The target is a bacterial shikimate kinase: MACGMVKEAFLAEDLATLRASLPPAPAPLAHPYLIVVSGLPGSGKSTFSRRLAQRVPVLLMESDALRKALFGTPTHSLAESTRLFRAIHALVEEHLQRGIPVLLDATNLQETHREPLYAIAERTRASLILVWVEAPEEVVRQRLEKRMRREDSTDLSDATWEVYLRMRATAERPHRPHFVVDTSRDITPVLEKIARLVRRMSGGR

The starting binder is a nanobody, numbered sequentially along its chain: QVQLQESGGGLVQAGGSLRLSCAASGSDLSDGLLTWYRQAPGKQREWVATMFNLGFEAYASSVEGRFTLSRDNAKNTVYLQMNSLKPEDTAVYYCNLLLQRKDYWGQGTQVTVSS

Backbone model:
């Protein structure tokens, strides 16, 4: 009884906080696109997303940055993630309805996590582009170990790799057409291929 | 063509309740985002509440806990239940549908709350 009204108040405040943290939106398009970039920790997802955003107009929404903006010191609990993604999905739909193209960079490792975004793209008539970002296991392990050393050493290096292995066991590539990007290789050709597709999809201008 | 029709406004005493309706034709309300706004004389239009399609609603802090959105998909209608009304809620209430870069507006319905 009492919890429903509190959750609704949190959504309006959460939306305001997240809107304030977003970069400037690009100009609206007649036919916007939604680019969903998924991948395991250490896969190079953020680097890929930022480089793609330099090549095509998008509002870049990075779930890790948004989580930090909303919570300060994130706990990554289920309740925290549920609250965050409700606000992210609302912002994605709102921007697409206004014609603003969006790139969402989030883990989104299971098809059930991606299904709300598929529904949003359909309702808003946005072109949906799915990108799965990966790297060989040994490359990921090296990247995660370097990250832990930069942030002061703790016992977290084994936990981070253990978390990666656990997440990989249940991860699902999209069941829909998608790009696969291996970040252990030169990603420039794949970036250019995706950018050309995106421009063709929005070329009704 | 998309058309929106508000109804349910009227005169009510402070502390009372009203239910506004926004009925649509020419489009399915669930394809877009429906928002209620209000405008008092001489003031700028103020956001009141938005119905999101994934089962969430957002409310302005001034109406939080007093106003509730609901939807009847069979009637293609969204409702705004307004409880514990205050004289400050006096305004013309408008529904807006944001659909594929276009904003569609109803004609508005007057709500007057007497002290």
């Amino acid at each position: 009884m009492a919890c429903g009204m509190v959750k609704e108040a949190f959504l309006a405040e959460d939306l305001a906080t997240l809107r304030a943290s977003l970069p400037p939106a690009p100009a609206p398009l007649a036919h916007p696109y939604l680019i969903v970039v998924s991948g395991l920790p250490g896969s190079g997802k953020s680097t890929f997303s930022r480089r793609l955003a330099q090549r095509v107009p998008v509002l870049l929404m990075e779930s890790d940055a948004l989580r930090k903006a909303l919570f300060g010191t994130p706990t990554h609990s289920l309740a925290e993630s549920t609250r965050l993604f409700r606000a992210i999905h609302a912002l994605v739909e709102e921007h697409l309805q206004r014609g603003i193209p969006v790139l969402l960079d989030a883990t989104n490792l299971q098809e059930t996590h991606r299904e709300p975004l598929y529904a949003i793209a359909e309702r808003t008539r946005a072109s949906l582009i799915l990108v799965w970002v990966e790297a060989p296991e040994e490359v990921v392990r090296q990247r995660l170990e370097k990250r832990m050393r930069r942030e002061d050493s703790t016992d977290l290096s084994d936990a981070t790799w253990e978390v990666y292995l656990r997440m990989r066991a249940t991860a699902e590539r999209p069941h829909r057409p998608h790009f696969v990007v291996d970040t252990s290789r030169d990603i420039t050709p794949v970036l250019e291929k995706i950018a050309r597709l995106v421009r063709r999809m929005s070329g009704g201008r | 063509q998309v058309q929106l029709q508000e109804s349910g406004g009227g005169l009510v005493q402070a502390g009372g309740s009203l239910r506004l309706s926004c009925a649509a034709s020419g489009s399915d309300l669930s394809d877009g985002l429906l928002t209620w706004y209000r405008q008092a004389p001489g003031k700028q239009r103020e956001w009141v509440a938005t119905m999101f399609n994934l089962g969430f609603e957002a409310y302005a802090s001034s109406v939080e806990g007093r106003f509730t959105l609901s939807r009847d998909n069979a009637k293609n209608t969204v409702y705004l239940q307004m409880n514990s009304l205050k004289p400050e809620d006096t305004a013309v209430y408008y529904c807006n549908l944001l659909l594929q870069r276009k904003d569609y507006w109803g004609q508005g319905t007057q709500v007057t709350v007497s002290s």

All structures and binding outcomes here are computed predictions, and none has been measured.

The first design changes L54V in CDR2 and L98A in CDR3 of the starting binder, which serves as the parent. L54 rests against the target's H89, P116 and I120, and L98 lies along the target's Q97 and R98. Predicted affinity falls sharply, and the model can no longer place the binder reliably. Both changes shorten a leucine, so lost nonpolar contact is a plausible cause, though the damage cannot be assigned to either site.

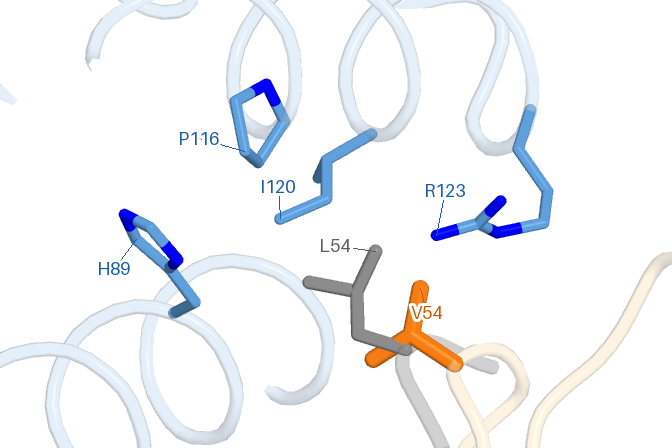
L54V near the target's H89, P116, I120 and R123, with the old side chain gray, the new one orange and the target's residues blue. In every panel, a dashed line is a polar contact in that particular model; the discussion ignores those that don't recur across predictions.

The next design pairs E57R in CDR2 with R101Y in CDR3. E57 sits near the like-charged E8 of the target. R101 touches the target's L29, R98 and G99, and its backbone hydrogen-bonds to that of Q97. The design underperforms badly in silico and has no dependable binding mode. Reversing the charge near E8 looks sensible in principle, but any benefit may be swamped by trading a flexible arginine for a rigid ring. The two effects cannot be separated here.

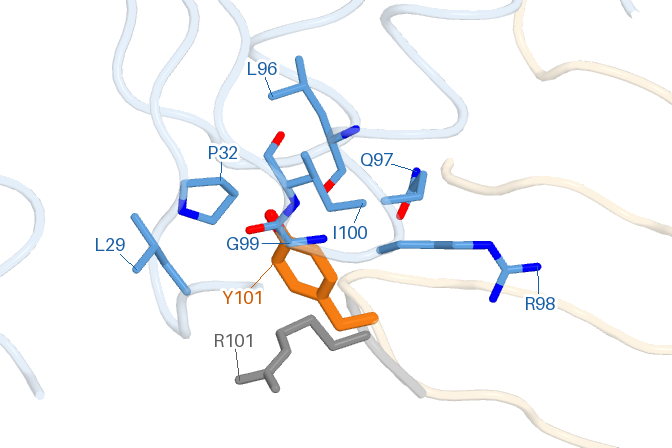
R101Y laid onto the parent's pose, among the target's L29, P32, L96, Q97, R98 and G99.

L99I alters a CDR3 residue that only grazes the target's Q97. Predicted affinity rises, and this design becomes the parent. The isoleucine makes just as little contact, but in CDR2 the binder's F52 now reaches the target's E94, and N53 gains a backbone hydrogen bond to E93. The local contacts do not explain the gain. A β-branched residue may help indirectly by restricting the shape of the loop.

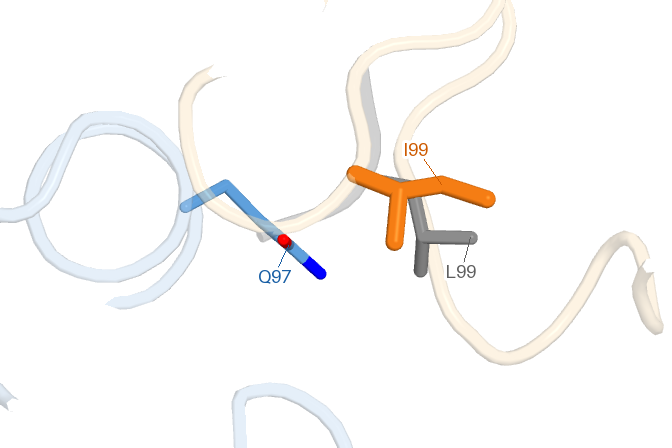
L99I beside the target's Q97.

R101L replaces the CDR3 arginine, which in this parent lies against the target's L29, A30, R98 and G99 and keeps its backbone bond to Q97. The result is a steep fall in predicted affinity, with no trustworthy placement of the binder. As the only change, it shows that the position matters to the model. Leucine could form the same backbone bond, so the arginine's reach or polar tip is probably what is missed.

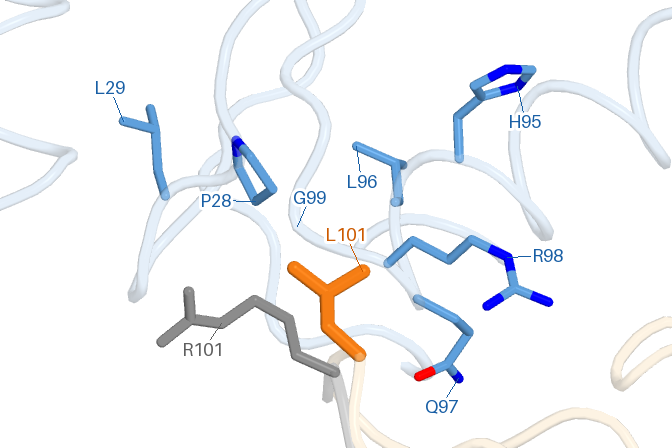
R101L laid onto the parent's pose, near the target's P28, L29, L96, Q97, R98 and G99.

N53S in CDR2 comes together with Q100Y in CDR3. N53 hydrogen-bonds to the target's E93 through both backbone and side chain, and leans on R123. Q100 makes a backbone bond to the target's Q97 and touches R125. The pair outperforms the parent in silico and takes its place.

S53 keeps the bonds to E93 and adds a backbone bond to the target's R123. Y100 retains the bond to Q97, spreads across T124 and R125, and hydrogen-bonds to R125. Nearby, the binder's R101 moves from the target's L29 and A30 toward P32. A small hydroxyl residue may fit more easily between E93 and R123, and a tyrosine ring offers a broad face to an arginine, but this design alone cannot divide the credit.

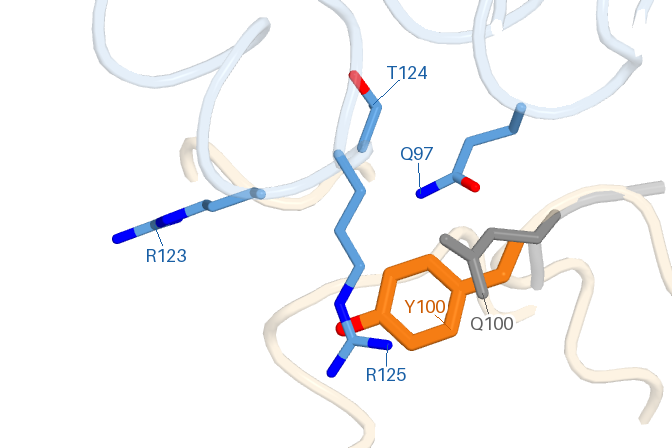
Q100Y with the target's Q97, R123, T124 and R125.

The following design combines D31A in CDR1 with R101L. D31 touches the target's R123 and makes a backbone bond to Q97. R101 now contacts the target's P32, R98 and G99 and, besides its bond to Q97, hydrogen-bonds to the backbone of L96 and T124. Predicted affinity falls. Both new residues keep their backbone bonds to Q97, but A31 no longer reaches R123. L101 touches A30 and R98 without bonding to L96 or T124, and the binder's Y100 loses its hydrogen bond to R125. The lost polar contacts are a likely cause, consistent with the earlier R101L result, although D31A may contribute.

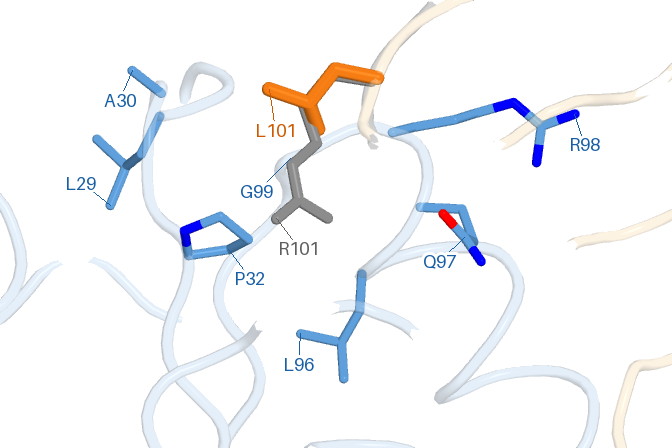
R101L among the target's L29, A30, P32, L96, Q97, R98 and G99.

G32P in CDR1 is tested with A58R in CDR2. G32 lies at the edge of contact with the target's E93 and Q97, while A58 nestles against its L11 and A12. In silico the design underperforms by a wide margin, and its position on the target is uncertain. Proline may forbid a backbone shape that glycine allows, and arginine may be too bulky and polar for that helical patch. Either could be enough.

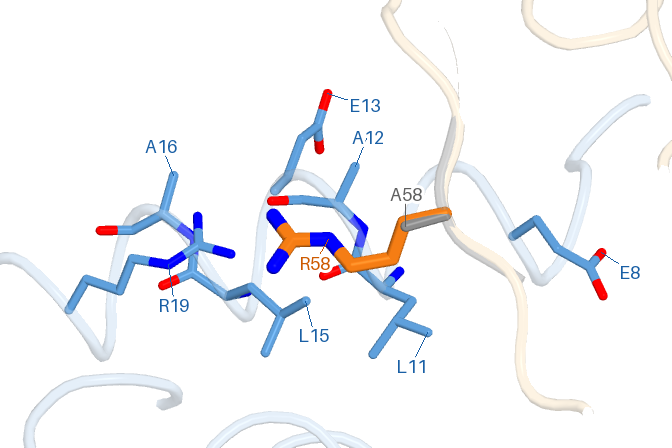
A58R laid onto the parent's pose, near the target's E8, L11, A12, L15 and R19.

Next come S53N, which restores the starting residue, and Y100N. In the parent, S53 bonds to the target's E93 and R123, and Y100 covers T124 and R125, with hydrogen bonds to R125 and Q97. Predicted affinity drops a long way. N53 still bonds to E93 through its side chain and touches R123, but the backbone bonds to both are gone. N100 keeps only the backbone bond to Q97. A new salt bridge between the binder's D103 and the target's R98 does not compensate, probably because the hold on R123 through R125 loosens from both loops at once.

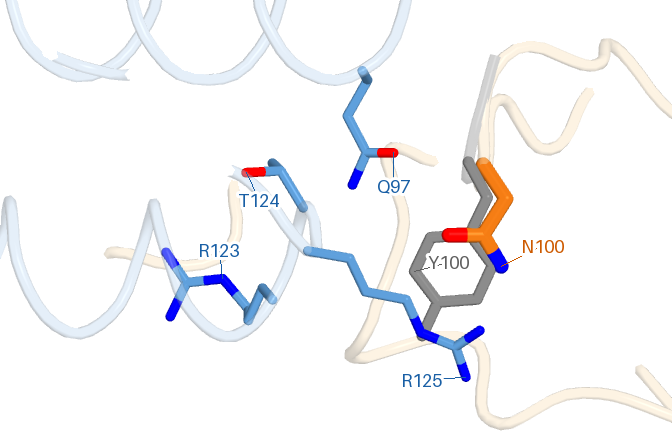
Y100N beside the target's Q97, R123, T124 and R125.

Y100F and R101L alter neighboring CDR3 residues. Y100 lies on the target's T124 and R125 and hydrogen-bonds to the latter, while R101 touches P32, R98 and G99 and bonds to the backbone of L96 and T124. This design greatly underperforms the parent in silico. The binder shifts on the target. F100 still covers T124 and R125, L101 touches A30, R98 and G99, and both keep their backbone bonds to Q97, but the side-chain hydrogen bonds vanish. Nonpolar contact alone seems insufficient here, though with R101L present the value of the tyrosine hydroxyl remains unresolved.

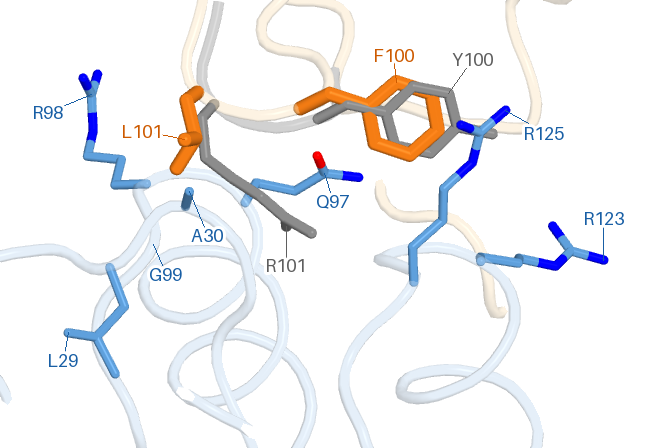
R101L and Y100F near the target's L29, A30, Q97, R98, G99, R123 and R125.

F56M in CDR2 accompanies Y100T. F56 rests on the target's R86, and Y100 engages its Q97, T124 and R125. Here predicted affinity falls. M56 keeps R86 and also reaches H89 and A90, whereas T100 retains only the backbone bond to Q97. The binder's S53 loses its backbone bond to R123, and R101 loses its bond to L96. Removing the ring at position 100 is the likelier cause, and the methionine's wider contact does not make up the deficit.

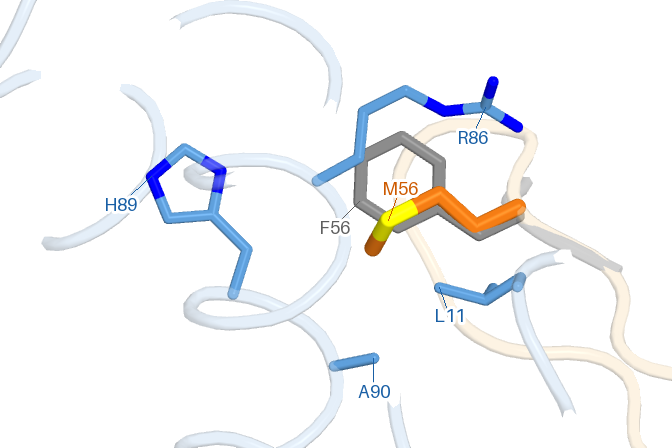
F56M with the target's L11, R86, H89 and A90.

L54S changes only the CDR2 leucine that sits against the target's P116 and I120. The fall in predicted affinity is large. Serine leaves that patch and merely brushes E93 and R123, and the binder's A58 loses touch with the target's A12. Proline and isoleucine offer a nonpolar surface that a short polar side chain cannot cover. A need for leucine's bulk would also fit the earlier design containing L54V.

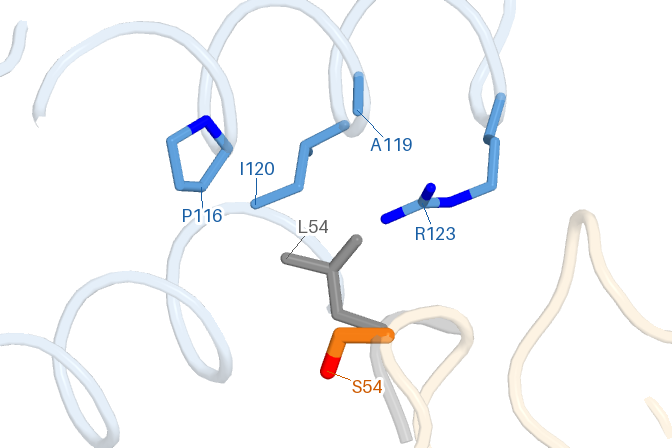
L54S facing the target's P116, A119, I120 and R123.

S30W in CDR1 and Y59I in CDR2 replace two peripheral residues, which in this parent only skim the target's R123 and A12, respectively. Predicted affinity is essentially unchanged, and the parent is kept. W30 settles against R123, I59 remains marginal, and the binder's F52 and F56 pick up contact with the target's L11. These edge positions appear tolerant, unless the two effects cancel. Added contact does not necessarily improve the prediction.

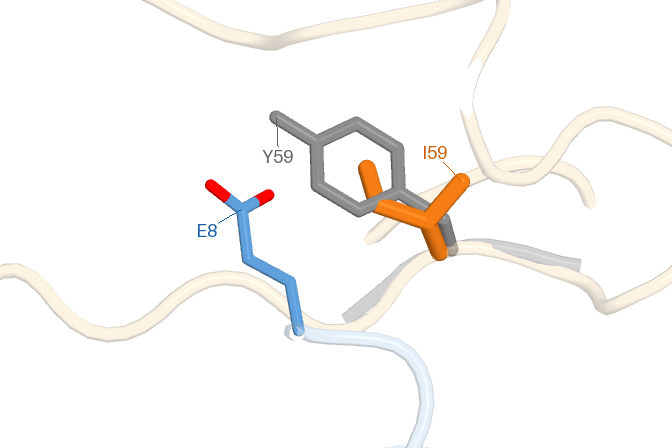
Y59I near the target's E8.

Y100N now appears alone, replacing the tyrosine that lies across the target's T124 and R125 and bonds to R125 and Q97. It underperforms the parent in silico. Asparagine keeps the backbone bond to Q97 and loses the rest, which supports a real contribution from the tyrosine side chain. The loss is smaller than when S53N accompanied it, suggesting that serine at position 53 also helps.

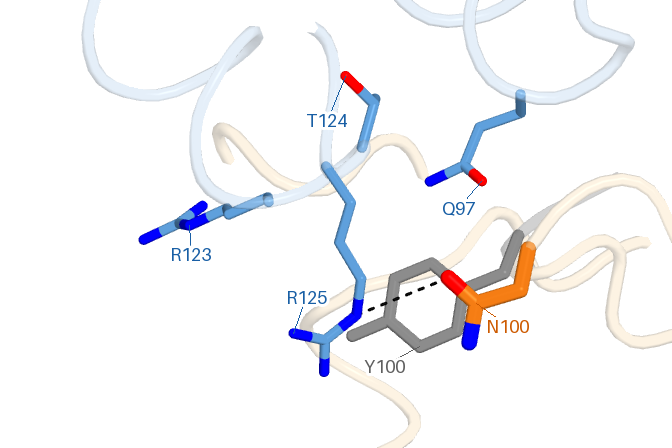
Y100N alongside the target's Q97, R123, T124 and R125.

F52Y and F56L both lie in CDR2. F52 contacts the target's L15, A90, E93 and E94, and F56 rests on R86. With these changes predicted affinity rises, and the design becomes the parent. Y52 gives up L15 but keeps the other contacts and adds a hydrogen bond to E94. L56 still touches R86, and the binder's S30 gains a backbone bond to R123. A hydroxyl suits a ring that ends beside a glutamate, making F52Y an attractive explanation, but neither change is tested alone.

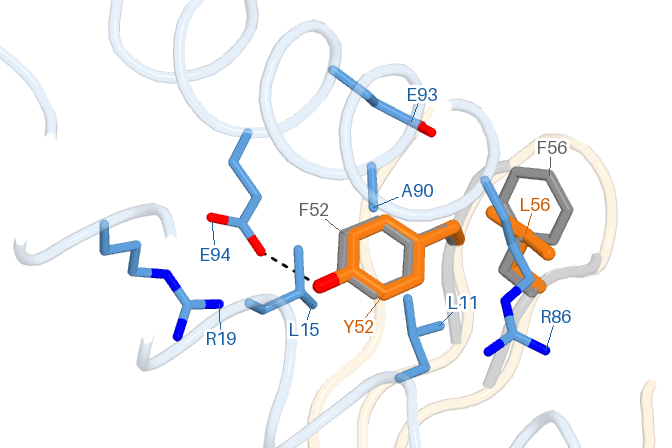
F52Y and F56L among the target's L11, L15, R19, R86, A90, E93 and E94.

L98T and R101V both fall in CDR3. L98 lies along the target's Q97 and R98. In this parent, R101 touches the target's P32 and G99 and hydrogen-bonds to the backbone of A30, L96, Q97, T124 and R125. Predicted affinity falls steeply, and the model finds no convincing way to seat the binder. Valine has neither the reach nor the side-chain donors of arginine, and threonine offers less nonpolar surface than leucine. The result fits the other replacements of R101 but leaves the role of L98 unresolved.

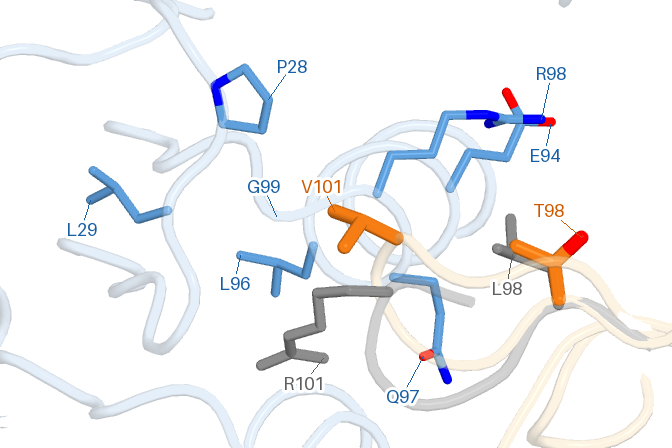
R101V and L98T laid onto the parent's pose, near the target's P28, L29, E94, L96, Q97, R98 and G99.

The best design overall carries F52Y, N53S, F56L, L99I and Q100Y. It far outperforms the starting binder in silico, and its interface is modelled with confidence: QVQLQESGGGLVQAGGSLRLSCAASGSDLSDGLLTWYRQAPGKQREWVATMYSLGLEAYASSVEGRFTLSRDNAKNTVYLQMNSLKPEDTAVYYCNLLIYRKDYWGQGTQVTVSS

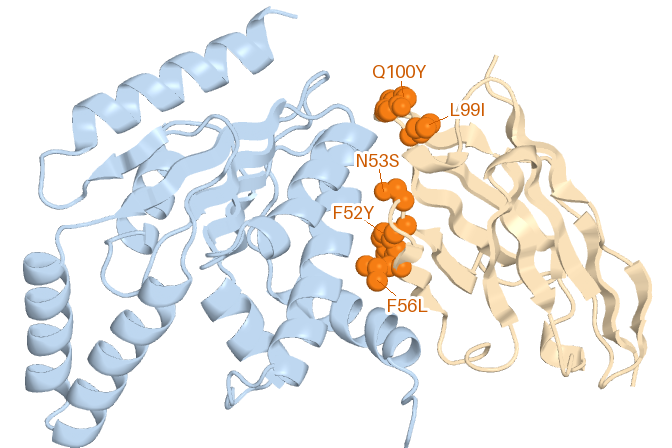
The whole final complex, with the target pale blue, the binder pale orange and the side chains that differ from the start shown as orange spheres.

The predictions favor a binder that grips the target's helical stretch from E93 to R98 and the neighboring R123 to R125. In CDR3, they favor arginine at 101, whose long side chain can donate hydrogen bonds to the target's backbone, and tyrosine at 100, lying over T124 and bonding to R125. Isoleucine is preferred to leucine at 99, apparently for indirect reasons. The binder's D31, Y100 and R101 all make backbone bonds to the target's Q97, with L33 and L98 against the same residue.

In CDR2, the predictions favor a nonpolar side chain of leucine's size at 54, covering the target's P116, A119 and I120, and a small hydroxyl residue at 53, between E93 and R123. Tyrosine at 52, bonding to the target's E94, and leucine at 56, against R86, are favored as a pair. Positions 30 and 59 appear to allow more freedom.

The changes to avoid are replacing R101 with a nonpolar or aromatic residue, shrinking Y100 to a short polar one, and placing a small polar residue at 54. Shortening L98, putting proline at 32 and crowding position 58 with arginine also look risky, though each was predicted to weaken binding only in combination with another change.